Fitting a nanobody to a Legionellales peptidase domain

A surface of strands and loops, with valines lying beside charged residues, poses a double problem: a binder must cover nonpolar side chains while giving hydrogen-bond partners to the polar groups it buries. Such a site lies on the target here, a peptidase S24/S26A/S26B/S26C domain-containing protein from a Legionellales bacterium. All structures and binding effects below are computed, not measured.

Target: MSDSVNEVPFLALIGNSTVNSAIEYVETSVDVSDNAFAVKAENDAFEPVISKDCTLIVEPNAELKEQSFAVIEHGGKQGIYFVKQNDAQEYIVTSNFVDNQYSKLMDESTIKGMVVQVKRLLDQ

Starting nanobody: QVQLVESGGGSVQAGGSLRLSCAASGSTSLILLSGWFRQAPGKEREGVAALVTLSGNTYYANSVKGRFTVSLDNAKNTVYLQMNSLKPEDTALYYCAASFYDDDGFLEPEQYDYWGQGTQVTVSA

Here is the predicted structure of the unmutated complex.
């Protein structure tokens, strides 16, 4: 149980940012590892829980957990997905709350991390 | 609109335990922050415990660390506060609170939009 404030870097969801000419950081009070990062929500697919332009704090070391969001890489692309379990206790994911089309999590998909905070307001 | 209903309050002797429950209803959105607050007569409402839904992180007032545990049952949309090793100074009206936002400030009442009516906890010497 920590009251400490951490800084995490922003990363792009798609592609690899091996050279980042302007490194931005965001503060968070949730517990995160040294590998944690922040991403910007670029659309309203998950309104009202995630609004466009919210900052998502992502923890690579977090266990996969239902009723939560994950950053998942599949086919070289990364996206934000909402995670549930079906009656068979298998993880299923959707890319939006509009049509709520769930698919089983594919074996070749890579979980880049779980969203551990949805910050709507950055510290001023 | 979210309705929060606390239960599990009561009287107990010092050293005893109680478990409070807070059932949430009426929400069509995911609650991202859950908290427990208390108010003793003549005192301001103070934060006791908080849970950030997505991270699973918990936060506690110094006065209750090691004795109280907050937890969440997602399937039942219910937040619990397990109170062990109770002391007379824990006597208060206990409120649960919720927010659709988990910006920092987890033990601050201003962070919370929805509040229960409270359940009384009385700890006798």
């Amino acid at each position: 149980m920590s009251d400490s404030v951490n800084e995490v870097p922003f990363l792009a969801l798609i592609g690899n940012s091996t050279v980042n000419s302007a490194i931005e950081y965001v503060e968070t009070s949730v517990d995160v590892s040294d590998n944690a990062f922040a991403v910007k929500a670029e659309n309203d697919a998950f309104e009202p829980v995630i609004s466009k332009d919210c900052t998502l704090i992502v923890e690579p070391n977090a266990e996969l957990k239902e009723q939560s969001f994950a950053v998942i890489e599949h086919g070289g692309k990364q996206g934000i997905y909402f995670v549930k379990q079906n009656d068979a206790q298998e993880y299923i994911v959707t890319s939006n709350f509009v049509d709520n089309q769930y698919s089983k999590l594919m074996d070749e998909s890579t979980i880049k991390g779980m969203v551990v905070q949805v910050k709507r307001l950055l510290d001023q | 609109q979210v309705q929060l209903v606390e239960s599990g309050g009561g009287s107990v002797q010092a050293g005893g335990s109680l478990r409070l429950s807070c059932a949430a209803s009426g929400s069509t959105s995911l609650i991202l922050l859950s908290g427990w607050f208390r108010q003793a007569p003549g005192k301001e409402r103070e934060g006791v415990a908080a849970l950030v839904t997505l991270s699973g992180n918990t936060y506690y007032a110094n006065s209750v660390k090691g004795r109280f545990t907050v937890s969440l049952d997602n399937a039942k949309n219910t937040v619990y506060l397990q109170m062990n090793s109770l002391k007379p100074e824990d006597t208060a009206l206990y409120y649960c609170a919720a927010s659709f936002y988990d910006d920092d400030g987890f033990l601050e009442p201003e962070q919370y939009d929805y509040w229960g009516q409270g359940t009384q906890v009385t700890v006798s010497a």

Numbering runs sequentially along each chain, not by an antibody scheme. Mutations are always in the binder, and each mutant is built on and compared with the incumbent, the best design so far.

The first mutant pairs p.Asp102Ser with p.Phe106Tyr in CDR3. Asp102 hydrogen-bonds to target Gln117 and Val118, and Phe106 rests on target Val30. The pair likely makes a looser binder. No reliable pose emerges, so neither mutation can be singled out.

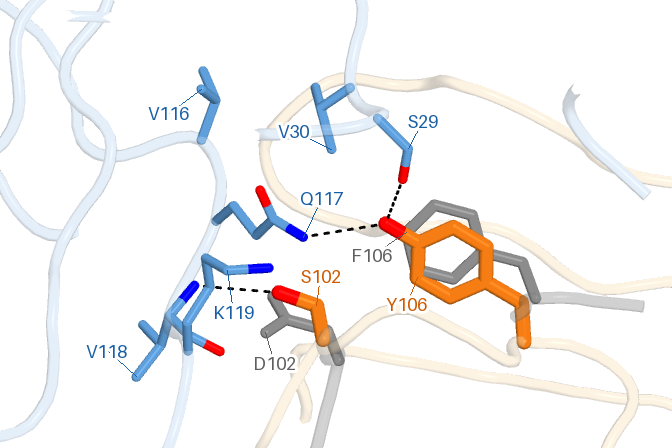
p.Asp102Ser and p.Phe106Tyr near target Val30, Gln117 and Val118, with old side chains gray, new ones orange and target residues blue. The close-ups each come from a single predicted structure, whose polar contacts are dashed; a bond that most other predictions lack is treated as absent in the text.

p.Leu30Phe alters a CDR1 contact with target Val49, while p.Asp102Met replaces the aspartate on the target's Gln117–Val118 strand. Introduce both and predicted binding declines sharply. The pose is uncertain, but methionine may be a poor partner for polar backbone.

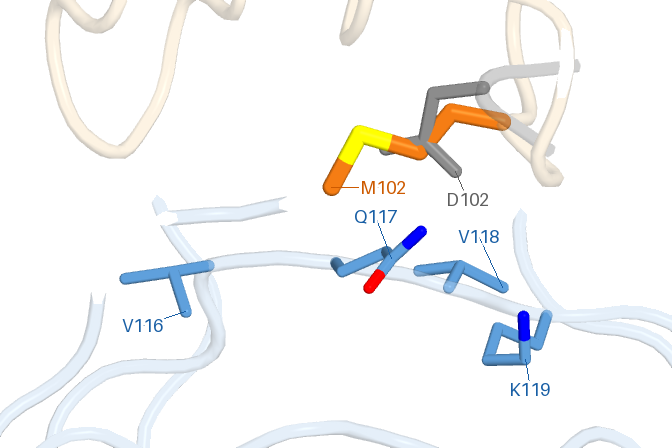
p.Asp102Met beside target Val116 to Lys119.

Next come p.Ser55Gly and p.Ser99Ala. Ser55, in CDR2, touches target Val30 and Val116 and pairs with the latter's backbone; Ser99 has no steady contact. In simulations, this mutant is predicted to bind less favorably. Its placement is unresolved, though glycine could make the loop too flexible.

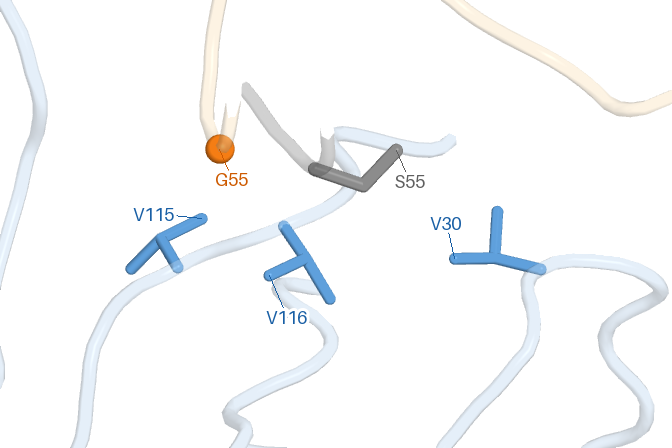
p.Ser55Gly with target Val30, Val115 and Val116.

p.Leu54Met changes the CDR2 leucine lying against target Ser68, Val115 and Val116, and p.Asp102Leu changes the strand-binding aspartate. Together they likely make a much looser binder. No dependable pose results; a lost leucine fit or lost polarity at 102 could be responsible.

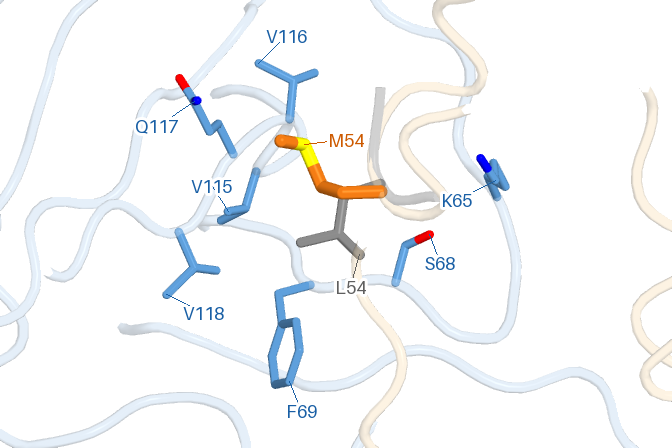
p.Leu54Met, overlaid on the incumbent's pose, near target Ser68, Val115 and Val116.

p.Thr53Ser and p.Ser55Thr shift a methyl group along CDR2, where Thr53's backbone bonds to target Lys65 and Ser55's to target Val116. Introduce them and modelled binding falls steeply. There are no trustworthy contacts to explain so large a response.

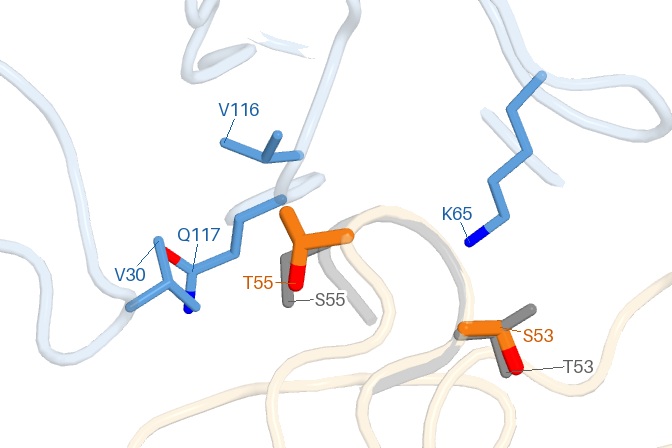
p.Thr53Ser and p.Ser55Thr, overlaid on the incumbent's pose, near target Lys65 and Val116.

p.Leu54Ile reshapes the side chain covering target Val115 and Val116, and p.Tyr101Phe removes the hydroxyl from a CDR3 ring lying on target Arg120. In the modelled complex, the mutant is expected to bind far less favorably. It finds no settled pose, suggesting that leucine's shape, the hydroxyl or both matter.

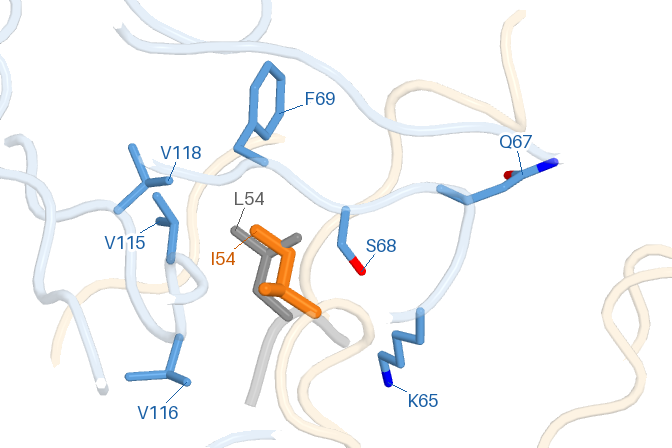
p.Leu54Ile among target Ser68, Val115 and Val116.

p.Leu32Tyr enlarges a CDR1 residue nestled against target Val49 and Val118, while p.Gly56Arg adds a long cation where glycine grazes target Lys65. The likely result is a much looser binder. With the pose undetermined, crowding of the valines and repulsion from the lysine remain guesses.

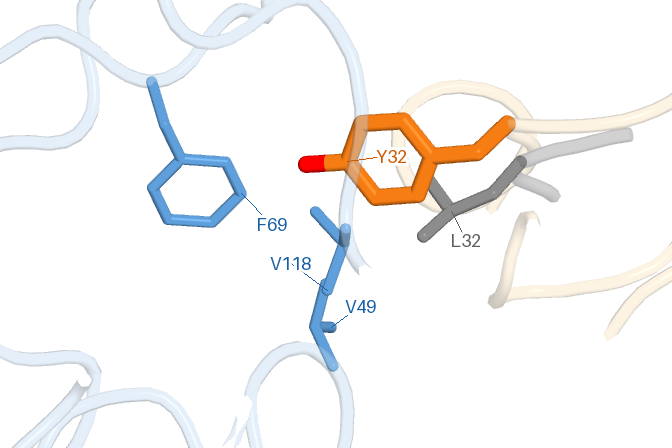
p.Leu32Tyr with target Val49, Phe69 and Val118.

p.Asp104Glu lengthens a CDR3 acid that hydrogen-bonds to target Ser29 and Gln117 and salt-bridges target Lys119; p.Phe106Arg replaces the ring on target Val30. Introduce these and predicted binding drops heavily. No clear pose forms. Glutamate keeps the charge but may overreach its partners.

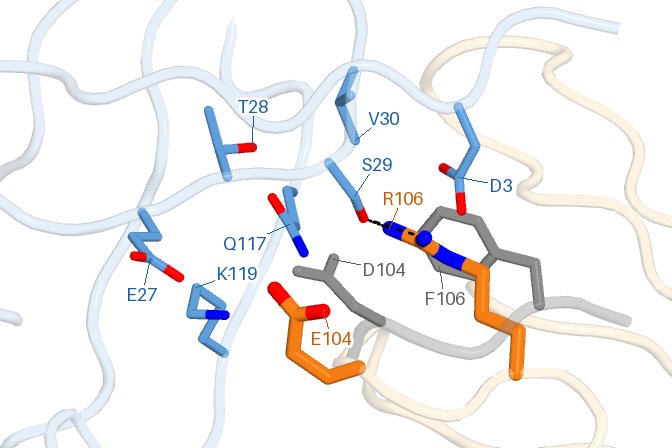
p.Asp104Glu and p.Phe106Arg near target Ser29, Val30, Gln117 and Lys119.

p.Ser55Lys and p.Phe106Asp put charges at two positions touching target Val30. In simulations, this mutant is predicted to bind about as favorably as the incumbent, which stays. Lys55 lies along target Val30 and Val116 and bonds to the backbone of target Asp31, while Asp106 only brushes target Ser29. CDR1 gains contacts with target Gln67 and Phe82, but binder Leu32 and Leu54 lose some packing, so the changes may cancel.

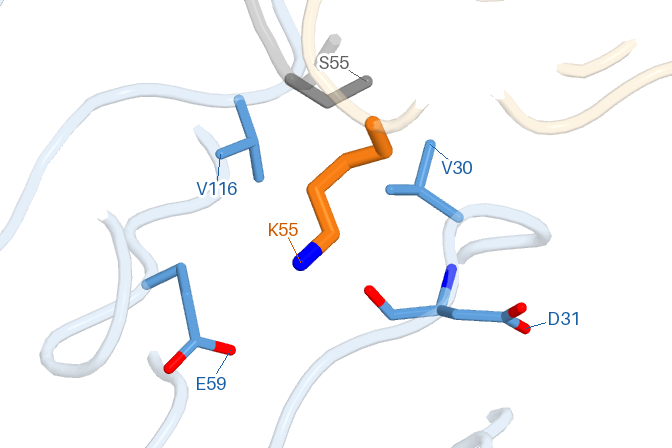
p.Ser55Lys with target Val30, Asp31 and Val116.

p.Ser55Leu replaces the serine at target Val116, and p.Tyr59Thr shortens a CDR2 residue that bonds to the backbone of target Ser29. They likely make the binder much looser. No pose is convincing. Threonine probably cannot reach as tyrosine does, and since lysine was tolerated at 55, size alone is a weak explanation there.

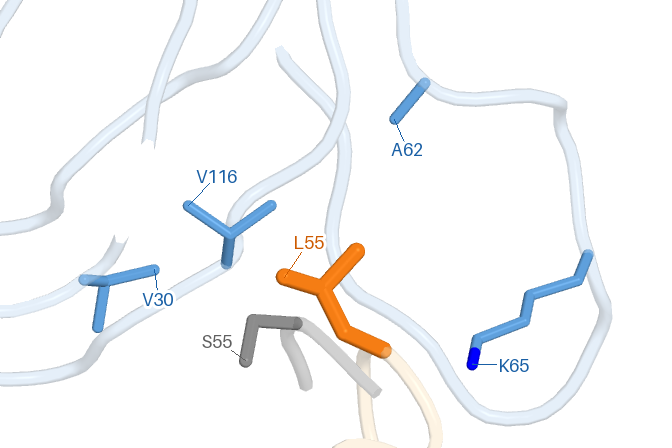
p.Ser55Leu near target Val30, Lys65 and Val116.

p.Thr28Ser trims a CDR1 residue with no steady contact, and p.Asp103Asn neutralizes a CDR3 acid that bonds to the backbone of target Arg120 and Leu121. Introduce the two and predicted binding improves, so both are carried forward. Asn103 keeps the Arg120 bond and packs against target Lys119, Arg120 and Leu122. Ser28 still makes no lasting contact, though binder Ser29 now meets target Pro48. An amide, able to donate as well as accept hydrogen bonds, may suit this backbone better, but its effect is not isolated.

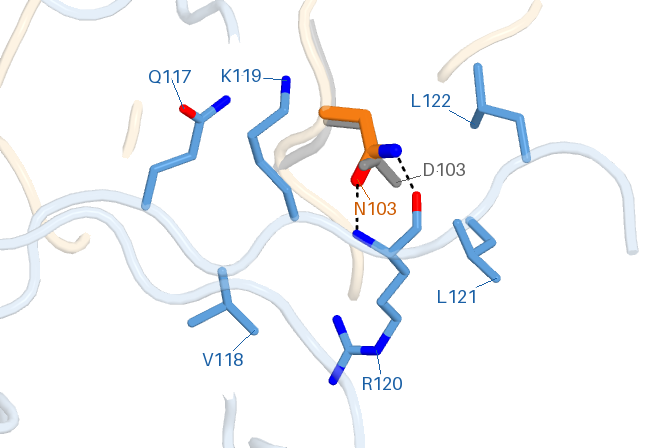
p.Asp103Asn beside target Lys119 to Leu122.

Then come p.Leu30Met and p.Phe100His. Leu30 now only skims target Val49 and Gln67, and Phe100, in CDR3, has no steady contact. In simulations, the mutant is predicted to bind more favorably, and it becomes the incumbent. Met30 settles against target Val49 and Phe82, while His100 grazes target Arg120. Methionine's flexible reach into a nonpolar patch is a plausible cause, though histidine may contribute.

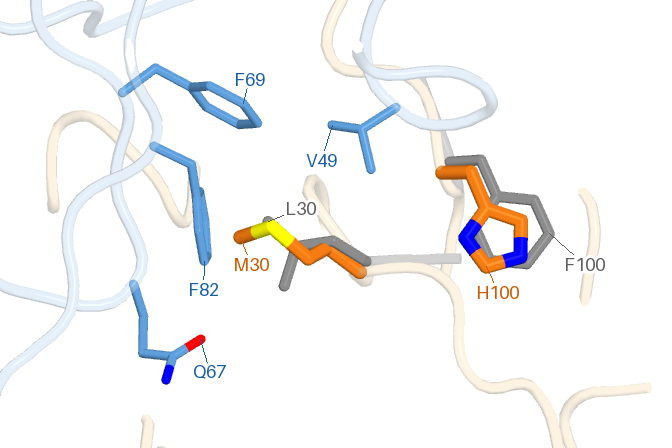
p.Leu30Met and p.Phe100His, with target Val49, Gln67, Phe69 and Phe82.

p.Leu54Val shortens the leucine on target Ser68, Val115 and Val116, and p.Asn57Glu charges a CDR2 residue bonded to the backbone of target Asp31. The pair likely loosens binding greatly. The pose is unreliable, but valine may underfill the site and glutamate may repel the aspartate.

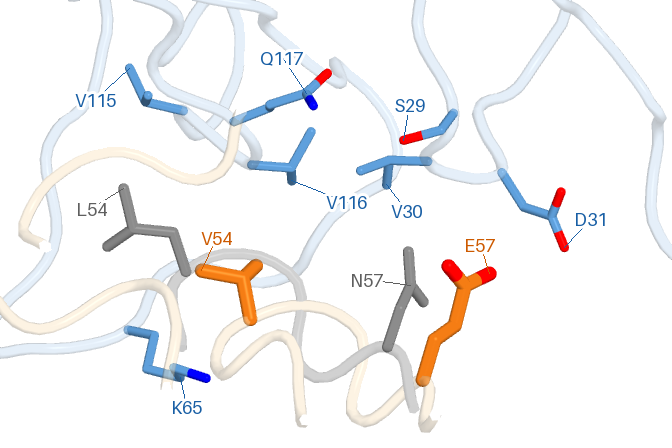
p.Leu54Val and p.Asn57Glu near target Asp31, Val115 and Val116.

p.Thr53Glu alters a residue now just brushing target Lys65, and p.Tyr101Pro removes the ring on target Arg120. Introduce them and computed binding declines severely. No firm pose is found; proline both gives up aromatic packing and constrains the backbone, which could disturb CDR3.

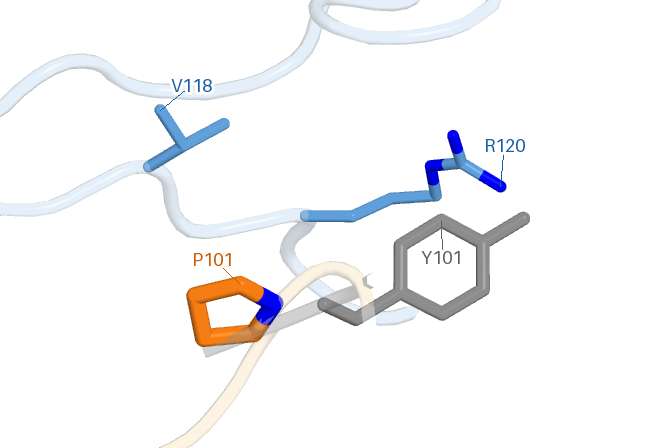
p.Tyr101Pro with target Val118 and Arg120.

p.Asp102Met and p.Asp104Tyr replace the acids bonded to target Gln117, the second also paired with target Lys119. In the modelled complex, this mutant is expected to bind far less favorably. It has no credible pose, consistent with bulky, neutral side chains breaking up a polar network.

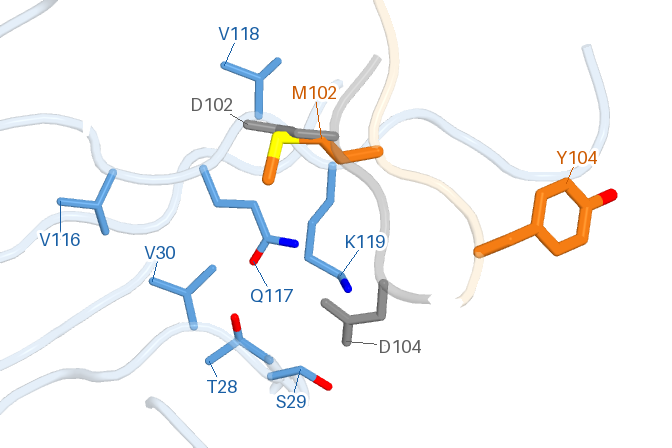
p.Asp102Met and p.Asp104Tyr, overlaid on the incumbent's pose, near target Ser29, Gln117 and Lys119.

p.Met30Ile changes the contact with target Val49 and Phe82, and p.Ser55Gly removes a side chain resting on target Val116. They likely make a looser binder. Ile30 keeps Val49 but loses Phe82, Gly55 hardly meets Val116, and binder Leu54 loses a backbone bond to target Lys65. Reduced packing at either position could account for this.

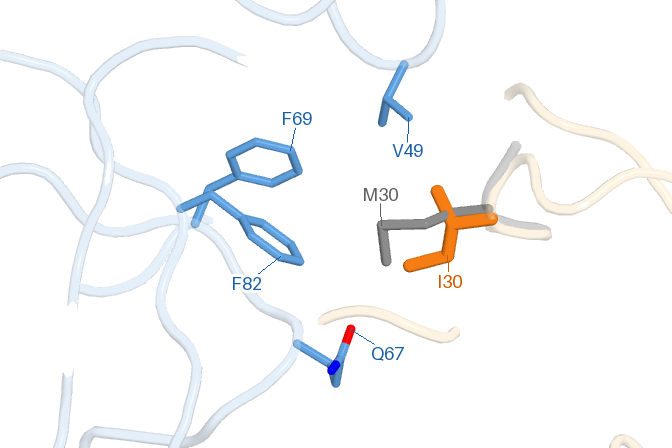
p.Met30Ile with target Val49, Phe69 and Phe82.

p.Asp102Ser returns at target Gln117 and Val118, this time with p.Glu108Arg, at a CDR3 position without steady contact. Introduce both and predicted binding improves, giving a new incumbent. Ser102 keeps the hydrogen bonds and adds a backbone-to-backbone bond with target Val118; Arg108 stays out of steady contact. Binder Tyr101 gains bonds to target Pro48 and Ser51, and binder Asn57 gains one to target Asp31. A small polar residue may let the loop seat closer, but the same serine fared worse with p.Phe106Tyr on the starting design, so context evidently matters.

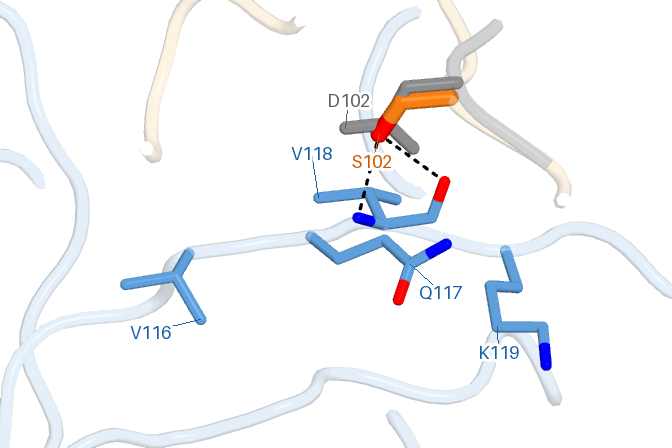
p.Asp102Ser beside target Val116 to Lys119.

p.Tyr101Phe alters a residue now bonded to target Pro48 and Ser51 and packed against target Val49, Cys54, Val118 and Arg120. p.Asp104Gly removes the acid that pairs with target Lys119 but also sits near target Asp123. The two likely make a much looser binder. No pose is secure; losing the hydroxyl and salt bridge probably outweighs any relief of repulsion.

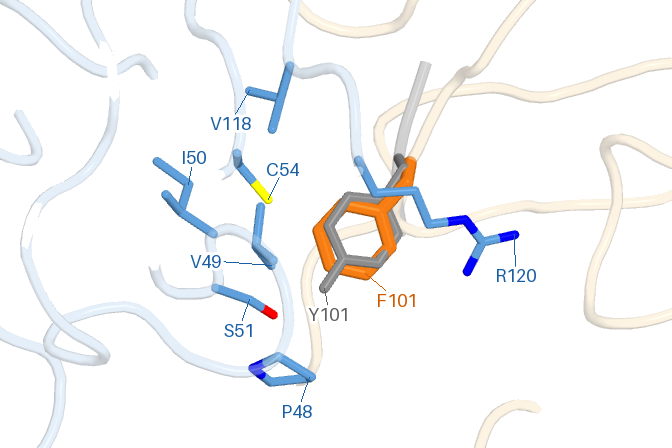
p.Tyr101Phe, overlaid on the incumbent's pose, among target Pro48, Val49, Ser51 and Arg120.

The best design overall carries p.Thr28Ser, p.Leu30Met, p.Phe100His, p.Asp102Ser, p.Asp103Asn and p.Glu108Arg. Its interface is modelled with confidence, and it is predicted to bind far better than the start.

Final nanobody: QVQLVESGGGSVQAGGSLRLSCAASGSSSMILLSGWFRQAPGKEREGVAALVTLSGNTYYANSVKGRFTVSLDNAKNTVYLQMNSLKPEDTALYYCAASHYSNDGFLRPEQYDYWGQGTQVTVSA

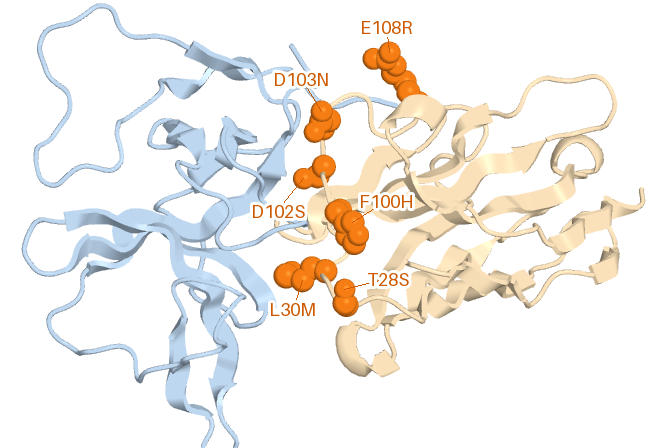
The final complex, target pale blue and binder pale orange, with side chains that differ from the start as orange spheres.

The predictions favor a binder that follows the target's Val115–Arg120 stretch with compact polar residues in CDR3: serine at 102 against the backbone, asparagine at 103, and aspartate at 104 for target Lys119. Tyrosine at 101 supplies both ring packing and hydrogen bonds, and binder Asp113 pairs with target Arg120. Around this core, they favor leucines at 32 and 54 over the target's valines, and methionine at 30, which ends up against target Phe69 and Phe82. Binder Ser55, Asn57 and Tyr59 hold target Val116, Asp31 and Ser29, respectively.

The predictions disfavor large nonpolar residues at 102, glycine at 55, and every replacement tried for binder Leu54, Tyr101 or Asp104, even conservative ones. Because mutations always came in pairs, each single-position preference remains an inference.